Interviewer: The target is a retroviral aspartyl protease from a Chloroflexota bacterium.

Target sequence: METFTYPIEVADLNSLRSRGIEATVNTGVFFTIAPSALLRELAIERIGTRPLQLAEGRRLEMSIGHASVTIDGRSGITILAFGDDNEPLLLGEYTLIGLALTPDPVEHRFVSLEPLPLY

Starting minibinder: SKFILISNKSAEEIKKIIEEVAKEEGYEVEIEVYSPYYLDVKLPEKGILADFLLNKKDNNYIVTILFLNEAGQGEIPKEELPEIFKKVLEKIKQ

Predicted complex (target, then binder):
């Protein structure tokens, strides 16, 4: 699996605060994990905690919060886990499904997931 | 396993449906509604954790559901998914 980086925007739910950041893609994580420093800067509140499985198979109890994520002009609310300060933002599959995007690891960009593979 | 569906149900309505189906099927479930956009469901008897993420789209939601082995670290195969969850999915899909 080839990882790559891609510019995204993360904002609070009211879009009062936003930041552009390089996201690491194709990490194997389902929930997006964002550096706590970024989430603190955006004043993202912790809404709970839950165990999350990291790509290396380790499970951690992590705080979670809501944010708006914009990728290629598509915006949506997603769940982010509070990761360590100053670690890369790991873009999760949950966030991409919500924006109807899927990664293209060869071209290092996103392509449409439409039509969605609905149940 | 992962499922994507369209629903007109809110997170609280989904919680109520899960409680209703669990009672009918004789299971105890633990439901945590974190927000209007996110809830999880534990089925301790089977060691299953289900995550429901709701993304608003027009007047509906794109609902993404991930079924995990609560004790392990892998997804529950579709073939092993208990009937309670299949019933829930059918009741919430549009």
């Amino acid at each position: 699996m080839e990882t790559f980086t891609y510019p995204i925007e993360v904002a609070d739910l009211n879009s009062l605060r936003s930041r552009g950041i390089e996201a690491t893609v194709n990490t194997g994580v389902f929930f997006t994990i964002a550096p706590s420093a970024l989430l603190r800067e955006l004043a993202i509140e912790r809404i709970g905690t839950r165990p999350l499985q990291l790509a290396e198979g380790r499970r951690l109890e992590m705080s979670i919060g809501h944010a708006s994520v914009t990728i290629d002009g598509r915006s949506g609310i997603t769940i982010l886990a509070f990761g360590d300060d100053n670690e890369p933002l790991l873009l999760g599959e949950y966030t991409l499904i919500g924006l109807a995007l899927t990664p293209d690891p060869v071209e290092h960009r996103f392509v449409s997931l439409e039509p969605l593979p609905l149940y | 396993s992962k499922f994507i569906l369209i629903s007109n149900k809110s997170a609280e309505e989904i919680k109520k449906i899960i409680e209703e189906v669990a009672k009918e099927e004789g299971y105890e479930v633990e439901i945590e509604v974190y927000s209007p956009y996110y809830l999880d469901v534990k089925l301790p008897e089977k060691g299953i954790l289900a995550d429901f993420l709701l993304n608003k789209k027009d007047n509906n939601y794109i609902v993404t559901i991930l079924f995990l082995n609560e004790a392990g670290q892998g997804e529950i195969p579709k073939e092993e998914l208990p009937e309670i969850f299949k019933k829930v999915l059918e009741k919430i899909k549009q």

Designer: All structures and binding outcomes here are computed predictions, not measurements.

Interviewer: The first candidate changes the binder's I to W at position 4 and T to F at position 64. What happens?

Designer: It is expected to be a weaker binder, so the start remains the reference. On strand 1, W4 keeps its backbone hydrogen bond to the target's Y119 but trades L118 for L116. On strand 5, F64 reaches the target's I97 as well as Y94. Both rings touch I97, so crowding is possible.

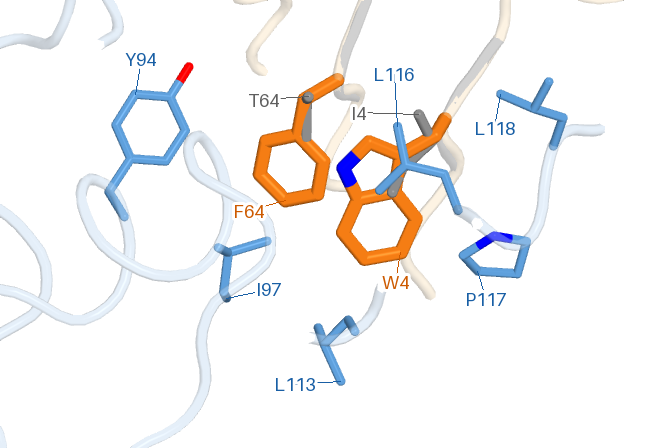
Edits I4W and T64F near Y94, I97 and L116, with the old binder overlaid: old side chains gray, new ones orange, target residues blue. Here and below, any dashes link polar atoms that lie close in one sampled model; the discussion ignores those that don't recur across predictions.

Interviewer: What about L to V at position 5 and Q to D at position 73?

Designer: Predicted binding is about the same, and the reference stays. V5 still rests against the target's Y119. In a loop, D73 gives up hydrogen bonds to the target's Q53 and G57 for a salt bridge with R59, perhaps an even exchange.

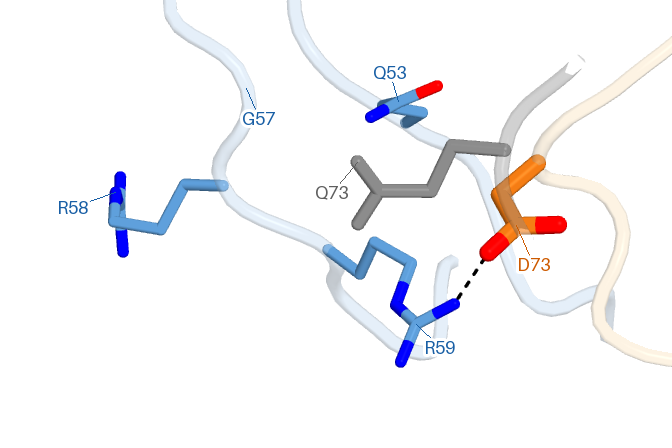
Q73D beside the target's Q53, G57 and R59.

Interviewer: And Y to W at position 37, D to W at 51 and L to Y at 53?

Designer: Expect a much weaker binder. Loop residue W37 and strand 4's Y53 gain contacts, but W51, also on strand 4, loses the salt bridge to the target's R50 and a backbone hydrogen bond to Y94. Lost charge pairing or excess bulk could be responsible.

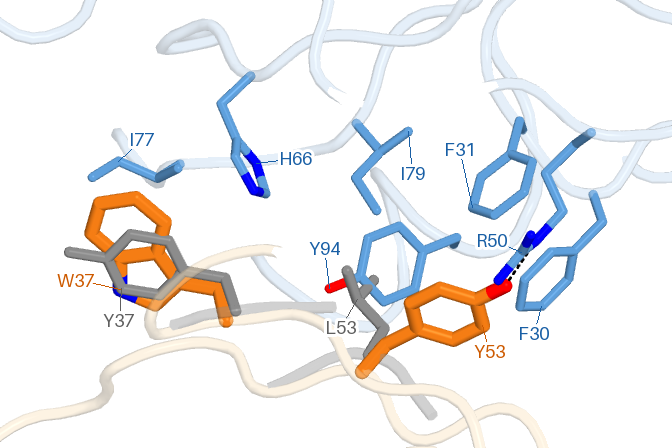
L53Y and Y37W among the target's F31, R50, H66 and Y94.

Interviewer: Suppose we take Y to E at position 37, L to H at 53 and E to D at 90?

Designer: That is also expected to be a far weaker binder, and its pose shifts. E37 loses the target's H66, H53 loses I79, and the shorter D90 on helix 2 no longer holds Y119. Polar replacements may suit this largely hydrophobic surface poorly.

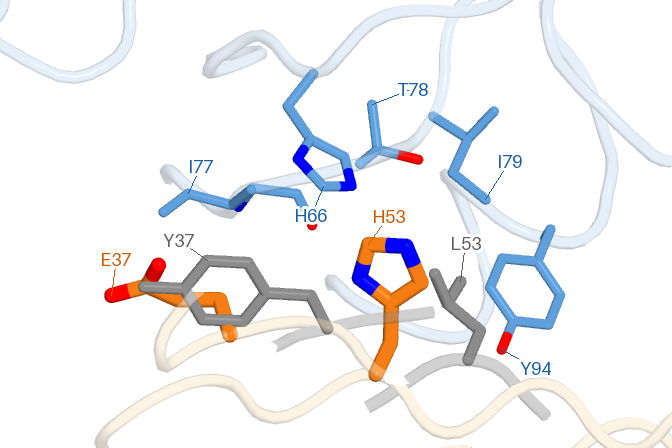
L53H and Y37E near the target's H66, I77, I79 and Y94.

Interviewer: How does Q to L at position 73 fare alone?

Designer: It is expected to be a stronger binder and becomes the reference. The contacts don't explain why: leucine forfeits glutamine's hydrogen bonds and only grazes the target's R59.

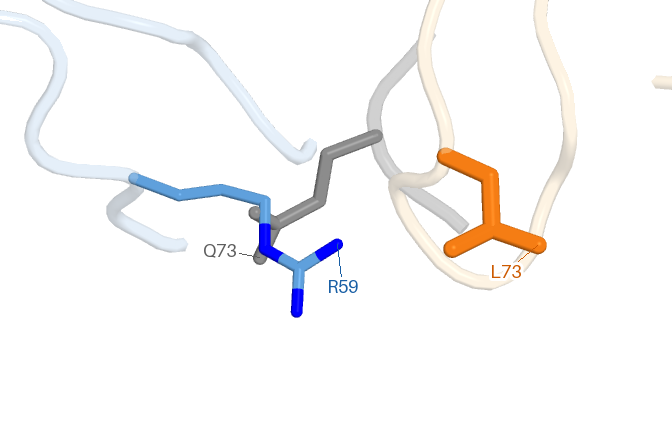
Q73L near the target's R59, with the old binder overlaid.

Interviewer: Then L to D at position 73?

Designer: The prediction is a weaker binder, so leucine stays. Aspartate finds no steady partner this time, and the binder's K57 loses its salt bridge to the target's E114.

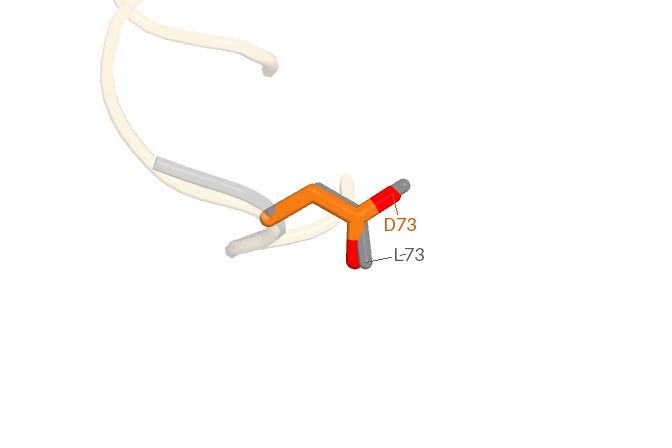
L73D with the old binder overlaid and no target residue close enough to draw.

Interviewer: What does S to D at position 35 do?

Designer: We expect a weaker binder. Serine, on strand 2, hydrogen-bonds to the target's H66. Aspartate loses that bond and lies against L13, probably a poor neighbor for a charge.

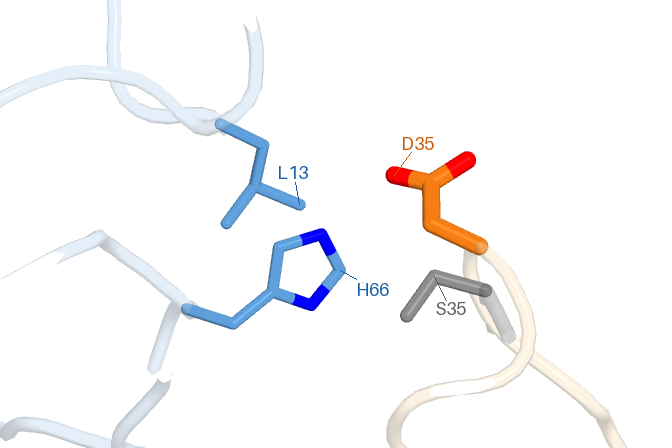
S35D with the target's L13 and H66.

Interviewer: And L to R at position 66 with L to M at 89?

Designer: This pair is expected to make a stronger binder, and both edits enter the reference. On helix 2, M89 reaches the target's Y119, which leucine was not steadily touching. On strand 5, R66 keeps the target's F30 but loses F31 and sits near the like-charged R50. Methionine's contact is a plausible cause, though neither edit is isolated.

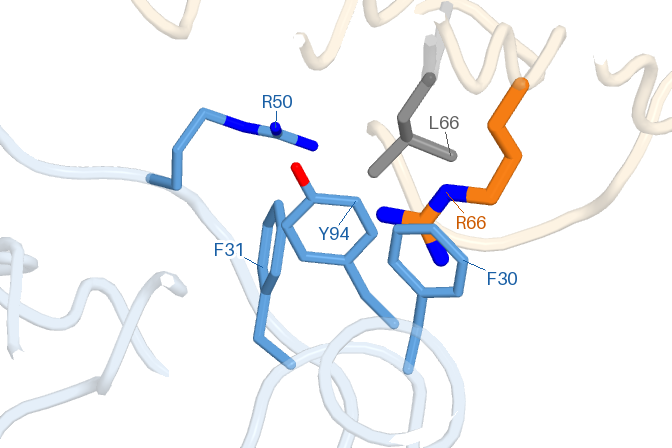
L66R near the target's F30, F31 and R50.

Interviewer: What follows from I to R at position 4 and L to I at 54?

Designer: A much weaker binder is expected. R4 keeps the backbone bond but loses the target's P117 and L118, while strand 4's position 54 only brushes Y94 either way. I suspect the charge on a hydrophobic patch.

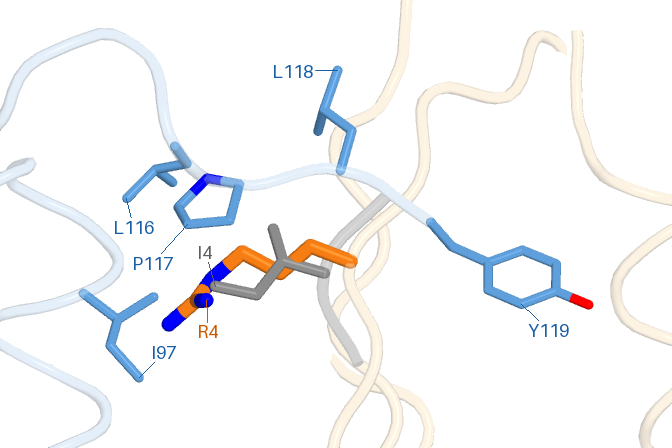
I4R beside the target's I97, P117, L118 and Y119.

Interviewer: How about Y to A at position 34 and A to L at 71?

Designer: Expected binding hardly moves, so neither is kept. Strand 2 loses its ring against the target's I47, and loop position 71 stays marginal. The target's R50 switches its salt bridge from the binder's D51 to D40.

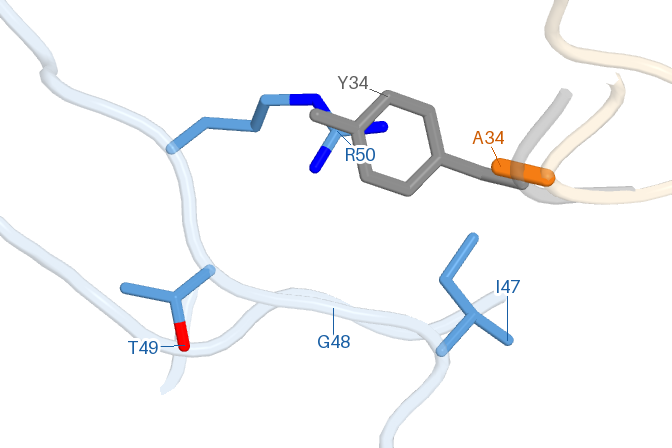
Y34A near the target's I47 and R50.

Interviewer: Take L to M at position 5, L to F at 73 and M to Q at 89.

Designer: It should be about as strong a binder as the reference, which stays. L73 by now lies against the target's L52, Q53 and R59, and phenylalanine adds P51. That may offset M5 loosening from the target's Y119 and Q89 leaving it.

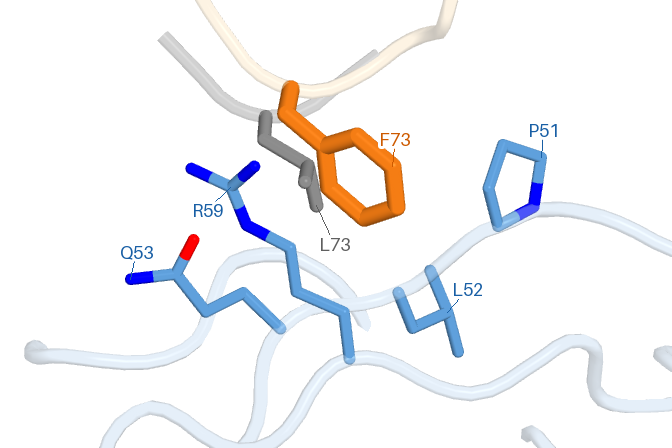
L73F against the target's P51, L52, Q53 and R59.

Interviewer: What of Y to K at position 38, R to L at 66 and A to G at 71?

Designer: This is expected to be a far weaker binder, with no reliable placement on the target. Strand 3's Y38 normally hydrogen-bonds to the target's R50 and covers I64 and I79. Lysine might repel R50, but there are no trustworthy new contacts to check.

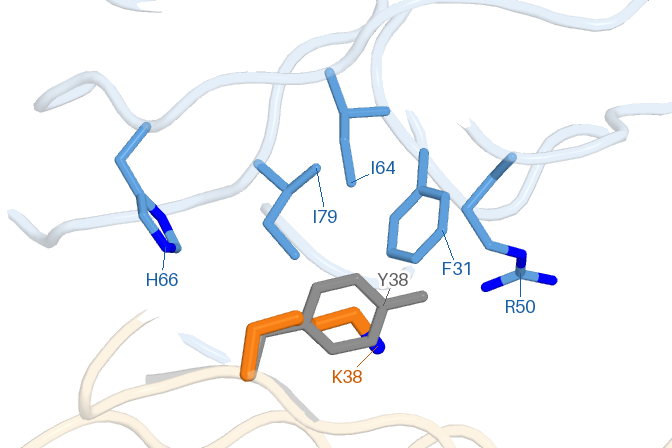
Y38K laid onto the earlier pose, near the target's R50, I64 and I79.

Interviewer: And T to V at position 64?

Designer: No real change in binding is predicted, and threonine stays. The similarly shaped valine still meets the target's Y94, suggesting size matters more here than the hydroxyl.

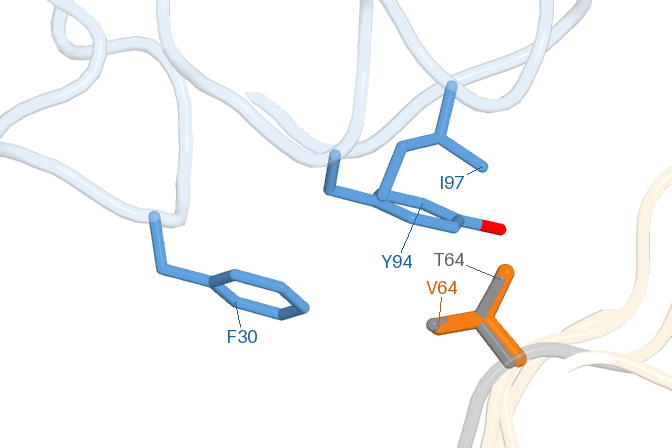
T64V beside the target's F30, Y94 and I97.

Interviewer: Consider L to I at position 5, Y to L at 34 and N to S at 55.

Designer: Predicted binding is again level, so the reference holds. I5 loosens from the target's Y119, while L34 keeps I47 and adds R50. On strand 4, S55 retains the hydrogen bond to the target's Y94 but loses the one to I77's backbone.

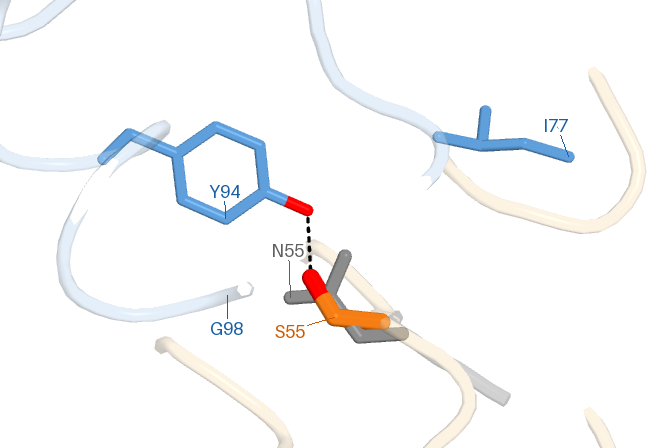
N55S near the target's I77, Y94 and G98.

Interviewer: What about I to E at position 4, L to A at 73 and M to L at 89?

Designer: The expectation is a much weaker binder. E4 loses the backbone bond to the target's Y119 and nearly all its hydrophobic contact. A73 scarcely reaches the target's Q53, and L89 lets go of Y119.

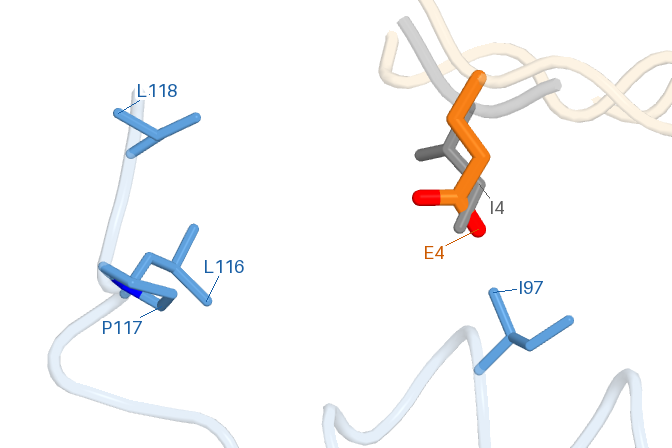
I4E near the target's I97, P117 and L118.

Interviewer: And just L to A at position 73 with M to L at 89?

Designer: It is expected to be a weaker binder, though less drastically. Both positions again give up their packing. The comparison singles out E4 as an extra cost, consistent with that patch disfavoring charge.

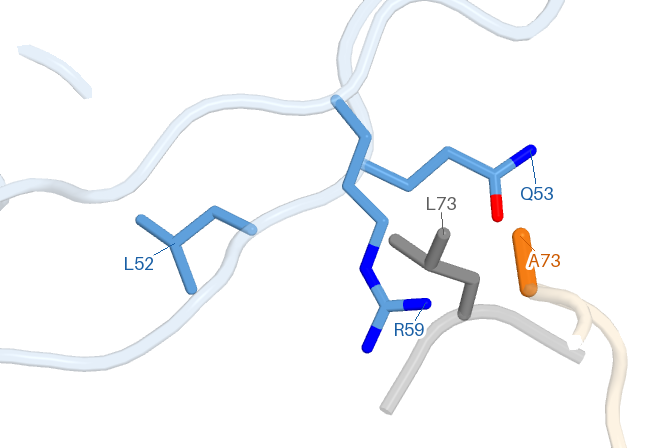
L73A near the target's L52, Q53 and R59.

Interviewer: How do L to R at position 5, Y to A at 37 and Y to E at 38 fare?

Designer: Together they are expected to give a far weaker binder. R5 hydrogen-bonds to the backbone of the target's Y119 and E38 pairs with R50, but the tyrosines' packing on H66, I77, I64 and I79 disappears. The new polar links apparently cannot replace it.

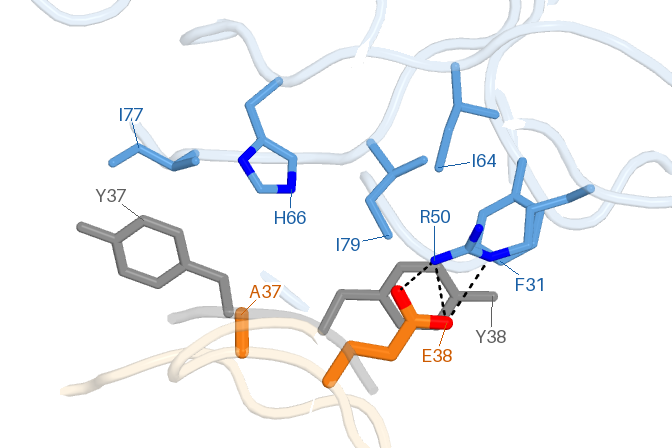
Y38E and Y37A near the target's R50, I64, H66, I77 and I79.

Interviewer: And A to V at position 11, D to Q at 40 and D to E at 51?

Designer: That is expected to be a stronger binder, and all three are kept. The longer E51 holds the salt bridge to the target's R50 and also lies against F31. Strand 3's Q40 only skims R50, and helix 1's V11 has no steady target contact. The binder's L54 and G72 gain backbone hydrogen bonds to the target's Y94 and R50. Credit can't be divided among the edits.

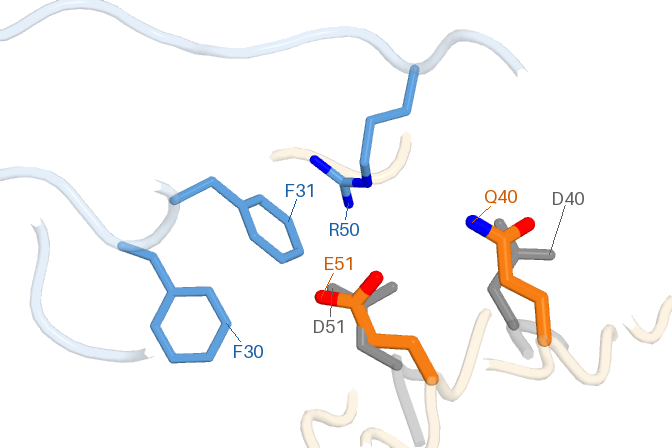
D51E and D40Q near the target's F30, F31 and R50.

Interviewer: Which design is best overall?

Designer: That one, carrying V11, Q40, E51, R66, L73 and M89. It is expected to be a far stronger binder than the start, with a confidently modelled interface.

Final sequence: SKFILISNKSVEEIKKIIEEVAKEEGYEVEIEVYSPYYLQVKLPEKGILAEFLLNKKDNNYIVTIRFLNEAGLGEIPKEELPEIFKKVMEKIKQ

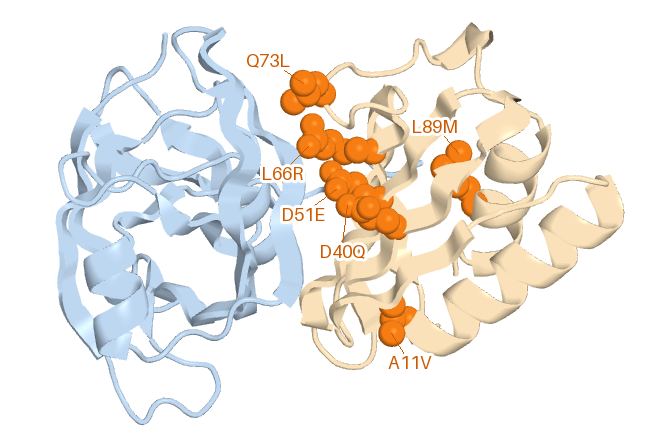
The final complex, with the target pale blue, the binder pale orange and changed side chains as orange spheres.

Interviewer: So what does this target want from a binder?

Designer: The predictions favor isoleucine at binder position 4, against the target's I97 and P117 and backbone-bonded to Y119. They favor tyrosines at 37 and 38 over the target's H66, I77, I64 and I79, serine at 35 for H66, and glutamate at 51 for R50. Near the target's Y94, leucine suits 53 and a small side chain suits 64. A sizable hydrophobic residue suits 73, and the best design has M89 and E90 meeting the target's Y119. Binder positions 5, 34 and 55 seem more forgiving.

They disfavor charge at 4 and aspartate at 35 or 73. Judging from combined edits, they also disfavor losing the tyrosines at 37 and 38 or adding bulky rings at 4, 51, 53 and 64.